# Substitutions in a nanobody directed at a response regulator

The target is a response regulator with CheY-like receiver, AAA-type ATPase and DNA-binding domains from the Rhizobium/Agrobacterium group.

Target sequence, possibly a single domain: MPTILILEDEPFIALDIETVLEECGQRSFVTLSTGSDALSWLKENSPSAAIVDPRLSDGVCTAVARHLVDSDIPFIVYSGETESVSELEPAFAEGHLLMKPASPEQLVEAVETALYGSDRRRKSGT

Starting nanobody, numbered sequentially along the chain: QVQLQESGGGLVQAGGSLRLSCAASGRTSSINIVGWFRQAPGTEREFVAAIAVDDGSTYYADSVKGRFTISIDKAKNTVYLQMNSLKPEDTAVYYCAARTQDDGYQNTLYWGQGTQVTVSS

Co-folded model of the target and the binder:
């Protein structure tokens, strides 16, 4: 059973994500609200995919993004801002950007692609 | 295991009030957020309001802000939604949801069966 890490510090947004994904059959979620807690968890655990709000109460989660890239864990950058955090941390560009609020269909499609798609981390054209 | 039972739905005229209740039973100590959602026929389920159990923080959808109030009685394991100044657009089945988190940060969602709210013009 794939585990999805949700990194989100607004409890109602995390609840909404979980309710949408539960309807499509996803059943294993871990939700954390700070980048530091997420890093501690990631040192001992490996999710199948992550949904990451790049800006949390303890700041921009740059180290989490680097860890996800280094560990080849696919992730979605779930952002409420139009500015790209990729300028602050290039690792965010390796994730799939999804703007808040996403439709249920957009969220499900992004997660299913992350879990079951073959994502390449290379920037070279093919 | 958590069971949720909603009550308080019914028929009311526009401008009226209703209070919904969501009583939780079973293994309720790990519930960390309780929310209300609603769904009208032919629409997607919509967030209404939520309350964080730990600090009592509340969150509201813009469409209900100022009219609806969520509250919790921890001693009774019951969450309330006071709905004032009701509009026909508030007509829906209202669902309570509770989220638990275990020691490994694993989440589980529990849902009530829903209670119908109908607001006539």
């Amino acid at each position: 059973m794939p585990t999805i890490l949700i990194l989100e510090d607004e409890p109602f947004i995390a609840l909404d994500i979980e309710t949408v994904l539960e309807e499509c059959g996803q059943r294993s979620f871990v939700t954390l609200s700070t980048g530091s807690d997420a890093l501690s968890w990631l040192k001992e655990n490996s999710p199948s995919a992550a949904i990451v709000d790049p800006r949390l109460s303890d700041g921009v989660c740059t180290a989490v993004a680097r860890h996800l890239v280094d560990s080849d864990i696919p992730f979605i950058v779930y952002s409420g801002e139009t500015e790209s955090v990729s300028e602050l941390e290039p690792a965010f560009a390796e994730g799939h950007l999804l703007m808040k609020p996403a439709s249920p269909e957009q969220l499900v499609e992004a997660v299913e692609t992350a879990l079951y798609g073959s994502d390449r981390r290379r920037k070279s054209g093919t | 295991q958590v069971q949720l039972q909603e009550s308080g739905g019914g028929l009311v005229q526009a401008g009226g009030s209703l209070r919904l209740s969501c009583a939780a039973s079973g293994r309720t100590s790990s519930i960390n957020i309780v929310g209300w959602f609603r769904q009208a026929p032919g629409t997607e389920r919509e967030f209404v309001a939520a309350i964080a159990v730990d600090d009592g923080s509340t969150y509201y959808a813009d469409s209900v802000k100022g009219r609806f109030t969520i509250s919790i009685d921890k001693a009774k394991n019951t969450v309330y939604l006071q709905m004032n100044s009701l509009k026909p657009e508030d007509t829906a089945v209202y669902y309570c949801a509770a989220r638990t988190q275990d020691d490994g940060y694993q989440n589980t969602l529990y849902w009530g069966q829903g209670t119908q709210v109908t607001v006539s013009s």

All structures and binding effects described here are computed and would need confirmation by experiment.

## Ile33→Pro

According to the model, Ile33→Pro in CDR1 likely diminishes binding. Proline keeps the isoleucine's contact with target Pro11 and adds target Leu15, while binder Tyr59 loses its hold on Pro11. That loss, or proline's constraint on the backbone, may outweigh the gain. The starting sequence remains the working design.

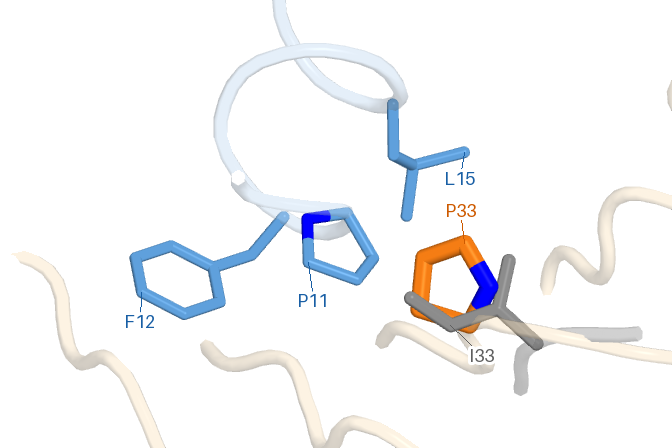
Ile33→Pro, with the old side chain in gray, the new one in orange and target Pro11, Phe12 and Leu15 in blue. Here and below, any dashes link polar atoms that lie close in one sampled model; the text follows the consensus of the predictions, so the two can differ.

## Tyr59→Glu

Carrying Tyr59→Glu in CDR2, the binder is predicted to perform about as well as the working design. Tyrosine rests against target Pro11 and Phe12, whereas glutamate retains only Phe12. The aromatic ring therefore seems dispensable, but the substitution is not kept.

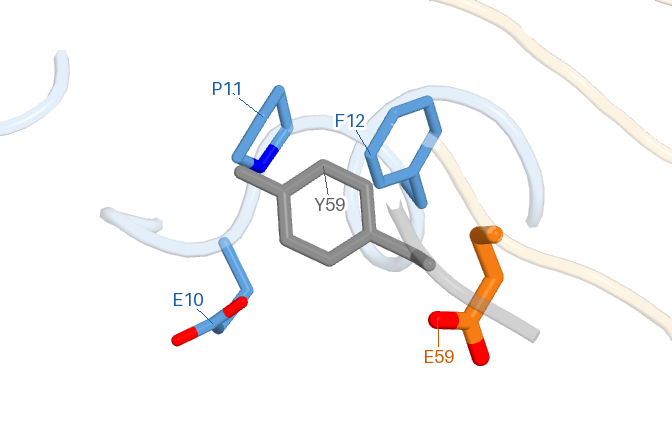
Tyr59→Glu beside target Glu10, Pro11 and Phe12.

## Asn107→Leu

With Asn107→Leu in CDR3, predicted binding gets far worse. Asparagine hydrogen-bonds to target Glu18 and Thr31 and pairs its backbone with that of target Phe29. The variant cannot be placed reliably, perhaps because the larger leucine fits poorly between helix and strand while supplying no side-chain hydrogen bonds.

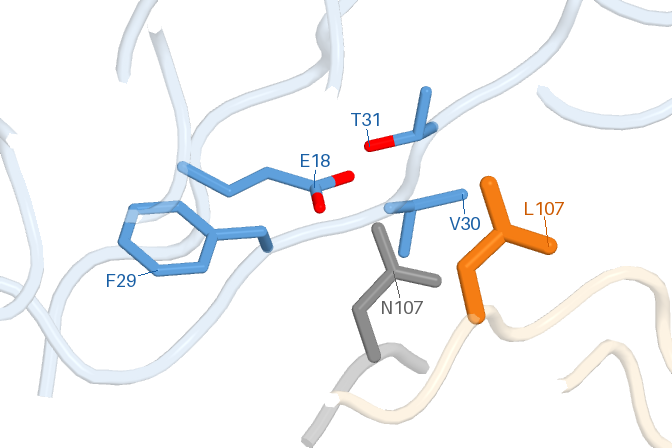
Asn107→Leu with target Glu18, Phe29, Val30 and Thr31.

## Ala50→Ile

The expected effect of Ala50→Ile on affinity is detrimental. This CDR2 alanine has no consistent target contact, yet isoleucine leaves the binding mode uncertain. Lost contacts cannot explain the result, though the added bulk may crowd its surroundings.

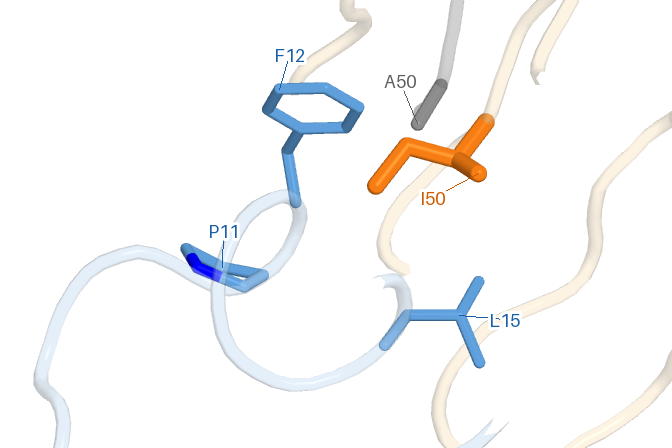
Ala50→Ile with target Pro11, Phe12 and Leu15.

## Gln106→Arg

Should Gln106→Arg be made in CDR3, recognition is predicted to continue essentially unaltered. Arginine preserves the hydrogen bond to target Ser28 and adds one to target Thr3, but gives up packing against target Val30. Gain and loss plausibly cancel, and glutamine stays.

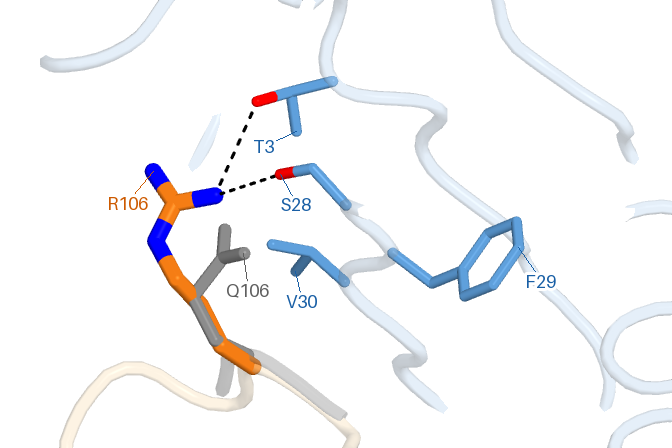
Gln106→Arg near target Thr3, Ser28, Phe29 and Val30.

## Asn107→Glu

The model indicates that Asn107→Glu likely diminishes binding sharply. No dependable complex replaces the one in which asparagine bonds to target Glu18, Phe29 and Thr31. Like leucine, glutamate may be too large, and it would also bring a negative charge close to Glu18.

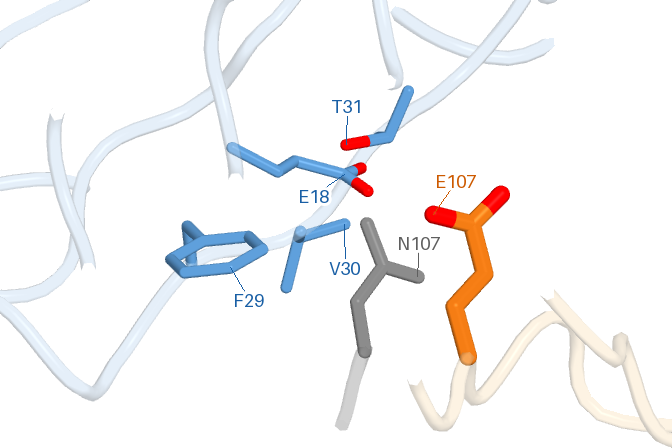
Asn107→Glu with target Glu18, Phe29, Val30 and Thr31.

## Tyr105→Asn and Leu109→Ala

Carrying Tyr105→Asn and Leu109→Ala in CDR3, the nanobody is predicted to bind far more weakly than the working design. Tyrosine lies against target Leu32 and Trp41, and leucine against Glu18, Thr19 and Glu22 on the target helix. Both substitutions remove nonpolar surface, and the variant has no well-defined placement, but their contributions cannot be separated.

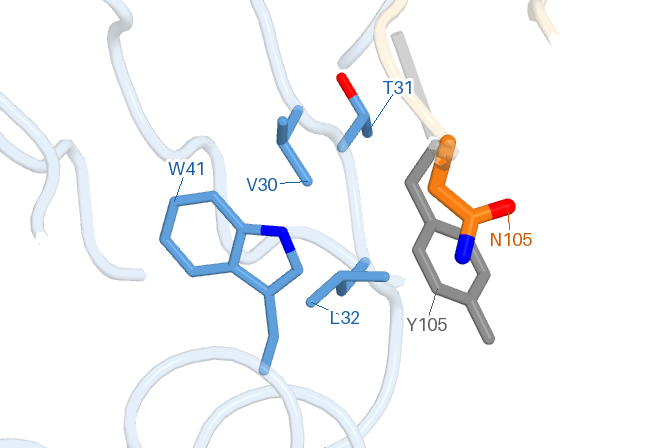
Tyr105→Asn with target Val30, Thr31, Leu32 and Trp41.

## Tyr59→Phe and Tyr105→Ser

When Tyr59→Phe is combined with Tyr105→Ser, modelled binding gets much worse. The first removes a hydroxyl near target Pro11 and Phe12, and the second removes the ring that meets target Leu32 and Trp41. No reliable complex emerges, and although the second change is chemically larger, neither can be blamed alone.

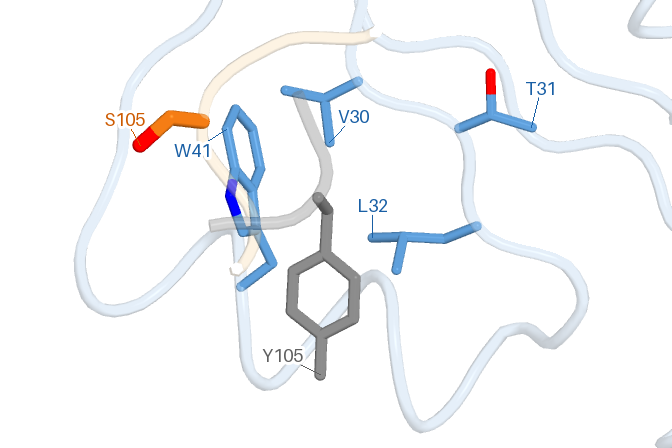
Tyr105→Ser, laid onto the earlier design's pose, with target Val30, Thr31, Leu32 and Trp41.

## Tyr105→Val

The computed effect of Tyr105→Val on affinity is beneficial, and this variant becomes the working design. Valine only grazes target Leu32 and no longer reaches target Trp41, so the tyrosine's packing appears unnecessary.

The interface also shifts. Binder Asn32 gains contact with target Pro11, and binder Ile33 with target Phe12. Binder Tyr59 leaves Pro11, binder Gln101 loses its hydrogen bond to the backbone of target Thr31, and binder Glu44 trades one like-charged target neighbour, Glu105, for another, Glu23. The benefit may come from this reseating, since valine's own contacts do not explain it.

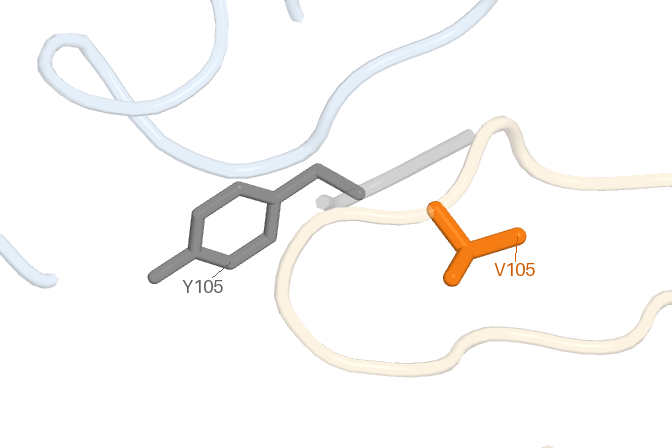
Tyr105→Val, with the old binder laid onto the new pose.

## Ala50→Val and Asp103→Glu

Should Ala50→Val and Asp103→Glu be made together, recognition is expected to deteriorate severely. Alanine now sits against target Phe12, while the CDR3 aspartate only brushes target Asp37. The variant finds no convincing position on the target. Crowding at binder position 50 would agree with the isoleucine result, although Asp103→Glu may contribute.

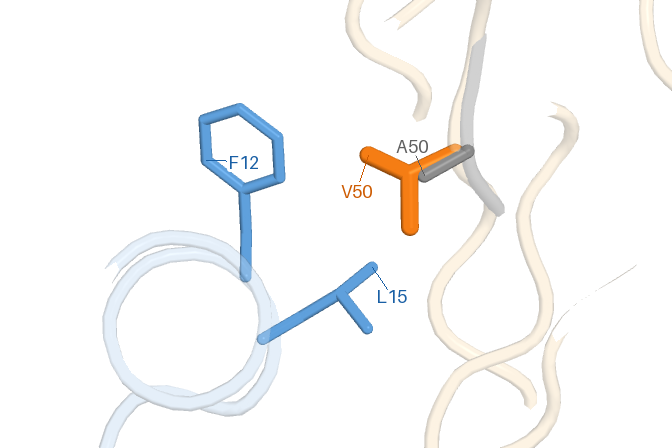
Ala50→Val, laid onto the earlier design's pose, with target Phe12 and Leu15.

## Gln106→Tyr and Asn107→Val

According to the model, Gln106→Tyr with Asn107→Val likely enhances binding, and both enter the working design. Tyrosine, like glutamine, lies against target Val30. Asparagine by this stage merely packs against target Thr31, whereas valine contacts target Glu18 and restores the backbone pairing with target Phe29.

Nearby, binder Val105 gains packing with target Val30 and a backbone hydrogen bond to Thr31, and binder Gln101 recovers its own bond to Thr31. Binder Asn32 loses target Pro11, and binder Ile33 and Phe47 lose target Phe12. CDR3 thus appears to pair more fully with the target strand. Compact, β-branched valine may suit this geometry better than leucine or glutamate, but those were tried in a different background, and neither new substitution is tested alone.

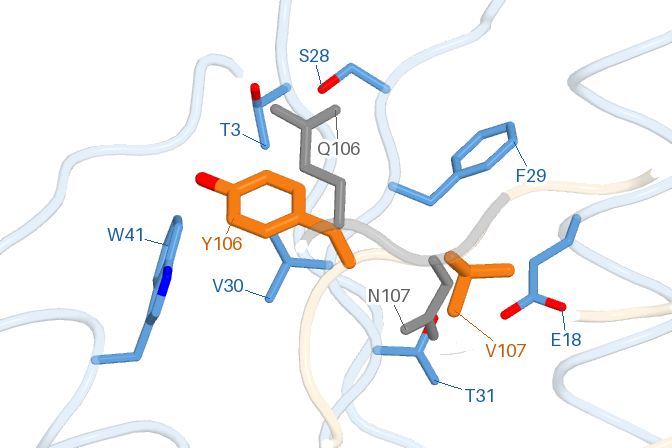
Gln106→Tyr and Asn107→Val, with the old binder laid onto the new pose, near target Glu18, Phe29, Val30 and Thr31.

## Arg99→Lys and Leu109→Tyr

Carrying Arg99→Lys and Leu109→Tyr in CDR3, the binder is predicted to be far weaker than the working design. Arginine lies along target Leu15 and forms a salt bridge with target Glu18, while leucine covers target Glu18, Thr19 and Glu22. The variant cannot be docked with confidence. Lysine keeps the charge but may lack the reach, and tyrosine may be too bulky; either could be responsible.

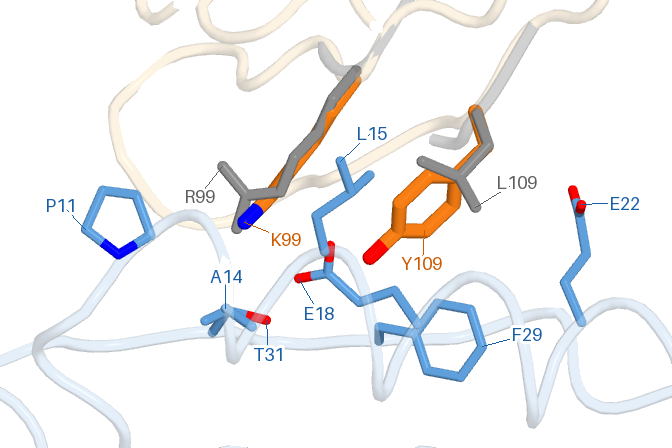
Arg99→Lys and Leu109→Tyr, laid onto the earlier design's pose, near target Leu15, Glu18 and Glu22.

## Val105→Gly

With Val105→Gly, predicted binding gets better, and glycine is carried forward. Packing against target Val30 disappears, but the backbone hydrogen bond with target Thr31 persists. This position seems to act through its main chain, and glycine's flexibility may let the loop form that bond with less strain.

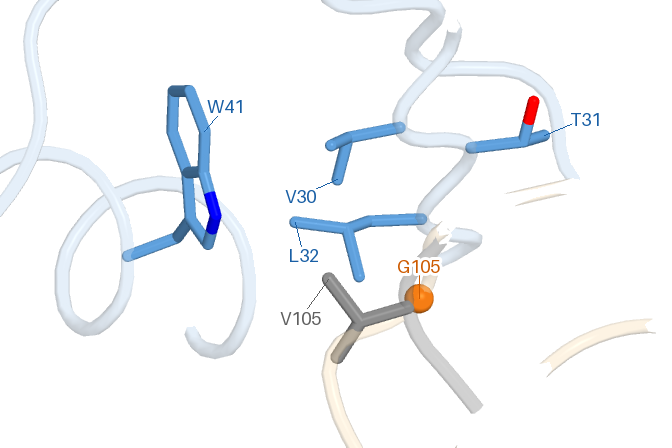
Val105→Gly with target Val30, Thr31, Leu32 and Trp41.

## Leu109→Ser

The expected effect of Leu109→Ser on affinity is strongly detrimental. Where leucine spans target Glu18, Thr19 and Glu22, serine scarcely reaches Glu22, and binder Ile33 also loses target Leu15. The helix apparently needs nonpolar cover despite its polar residues, whose side-chain carbons offer a packing surface. Losing this leucine could also account for the two earlier pairs that replace it.

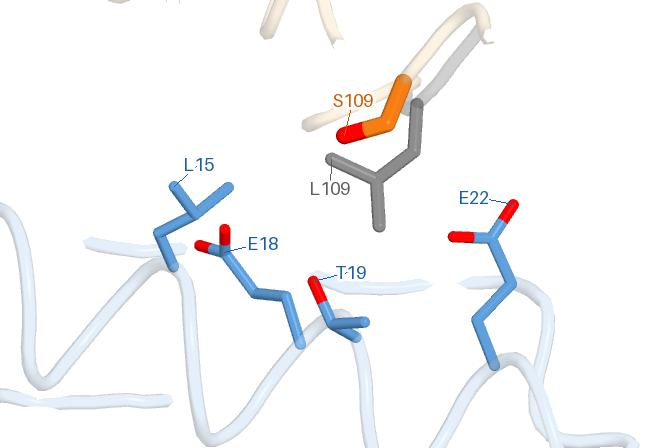
Leu109→Ser with target Leu15, Glu18, Thr19 and Glu22.

## Ile51→Ser

Should Ile51→Ser be made in CDR2, recognition is predicted to remain about the same. Both side chains make only glancing contact with target Phe12, which suggests a peripheral position. Isoleucine is retained.

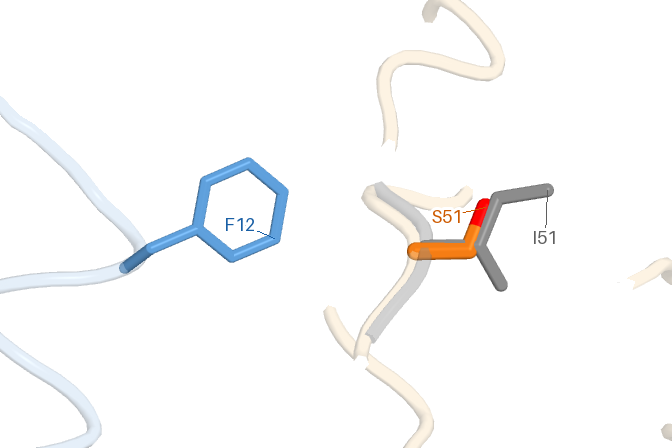
Ile51→Ser beside target Phe12.

## Arg99→Tyr

The model suggests that Arg99→Tyr greatly diminishes binding. Arginine packs against target Leu15 and Glu18 and pairs with the latter's charge, which a neutral ring cannot do. No trustworthy complex results, consistent with an anchoring role for the salt bridge, though the ring's shape may also interfere.

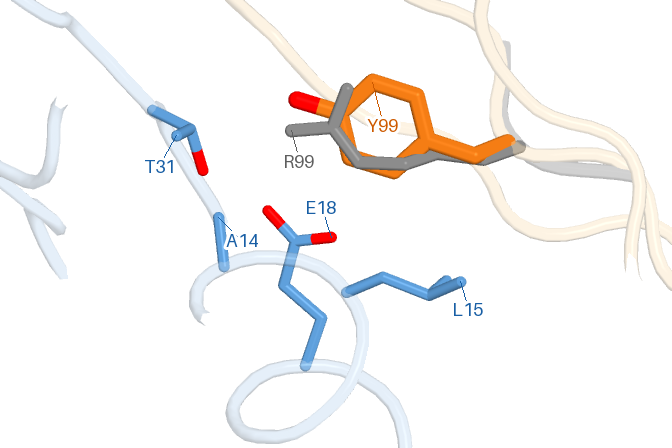
Arg99→Tyr with target Ala14, Leu15, Glu18 and Thr31.

## Tyr105→Gly, Gln106→Tyr and Asn107→Val together

The best design overall differs from the start at three consecutive CDR3 positions. It is predicted to bind far better, with a confidently modelled interface.

Final sequence: QVQLQESGGGLVQAGGSLRLSCAASGRTSSINIVGWFRQAPGTEREFVAAIAVDDGSTYYADSVKGRFTISIDKAKNTVYLQMNSLKPEDTAVYYCAARTQDDGGYVTLYWGQGTQVTVSS

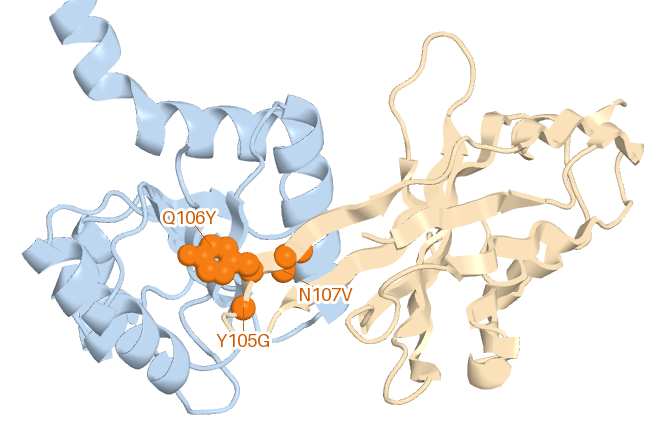
The whole final complex, with the target pale blue, the binder pale orange and the side chains that differ from the start as orange spheres.

The predictions favor a binder whose CDR3 pairs with the target strand while holding the adjacent helix. On the strand, binder Gly105 and Val107 form backbone hydrogen bonds with target Thr31 and Phe29, supported by binder Gln101 at Thr31 and binder Tyr106 on target Val30. This arrangement is best served by a minimal residue at 105 and, as a pair, an aromatic residue at 106 with a compact β-branched one at 107.

On the helix, the predictions favor a long, positively charged arginine at binder position 99, facing target Glu18, and a medium-sized aliphatic side chain, leucine, at 109. Framework Phe37 and Trp111 cover target Thr19, with Trp111 also hydrogen-bonding to target Glu22. Binder Ile33, Ala50 and Tyr59 meet the target's nonpolar patch of Pro11, Phe12 and Leu15.

Binder positions 51 and 59 each tolerate a polar replacement without predicted gain. The changes to avoid are proline at 33, added bulk at 50, leucine or glutamate at 107, and loss of Arg99 or Leu109.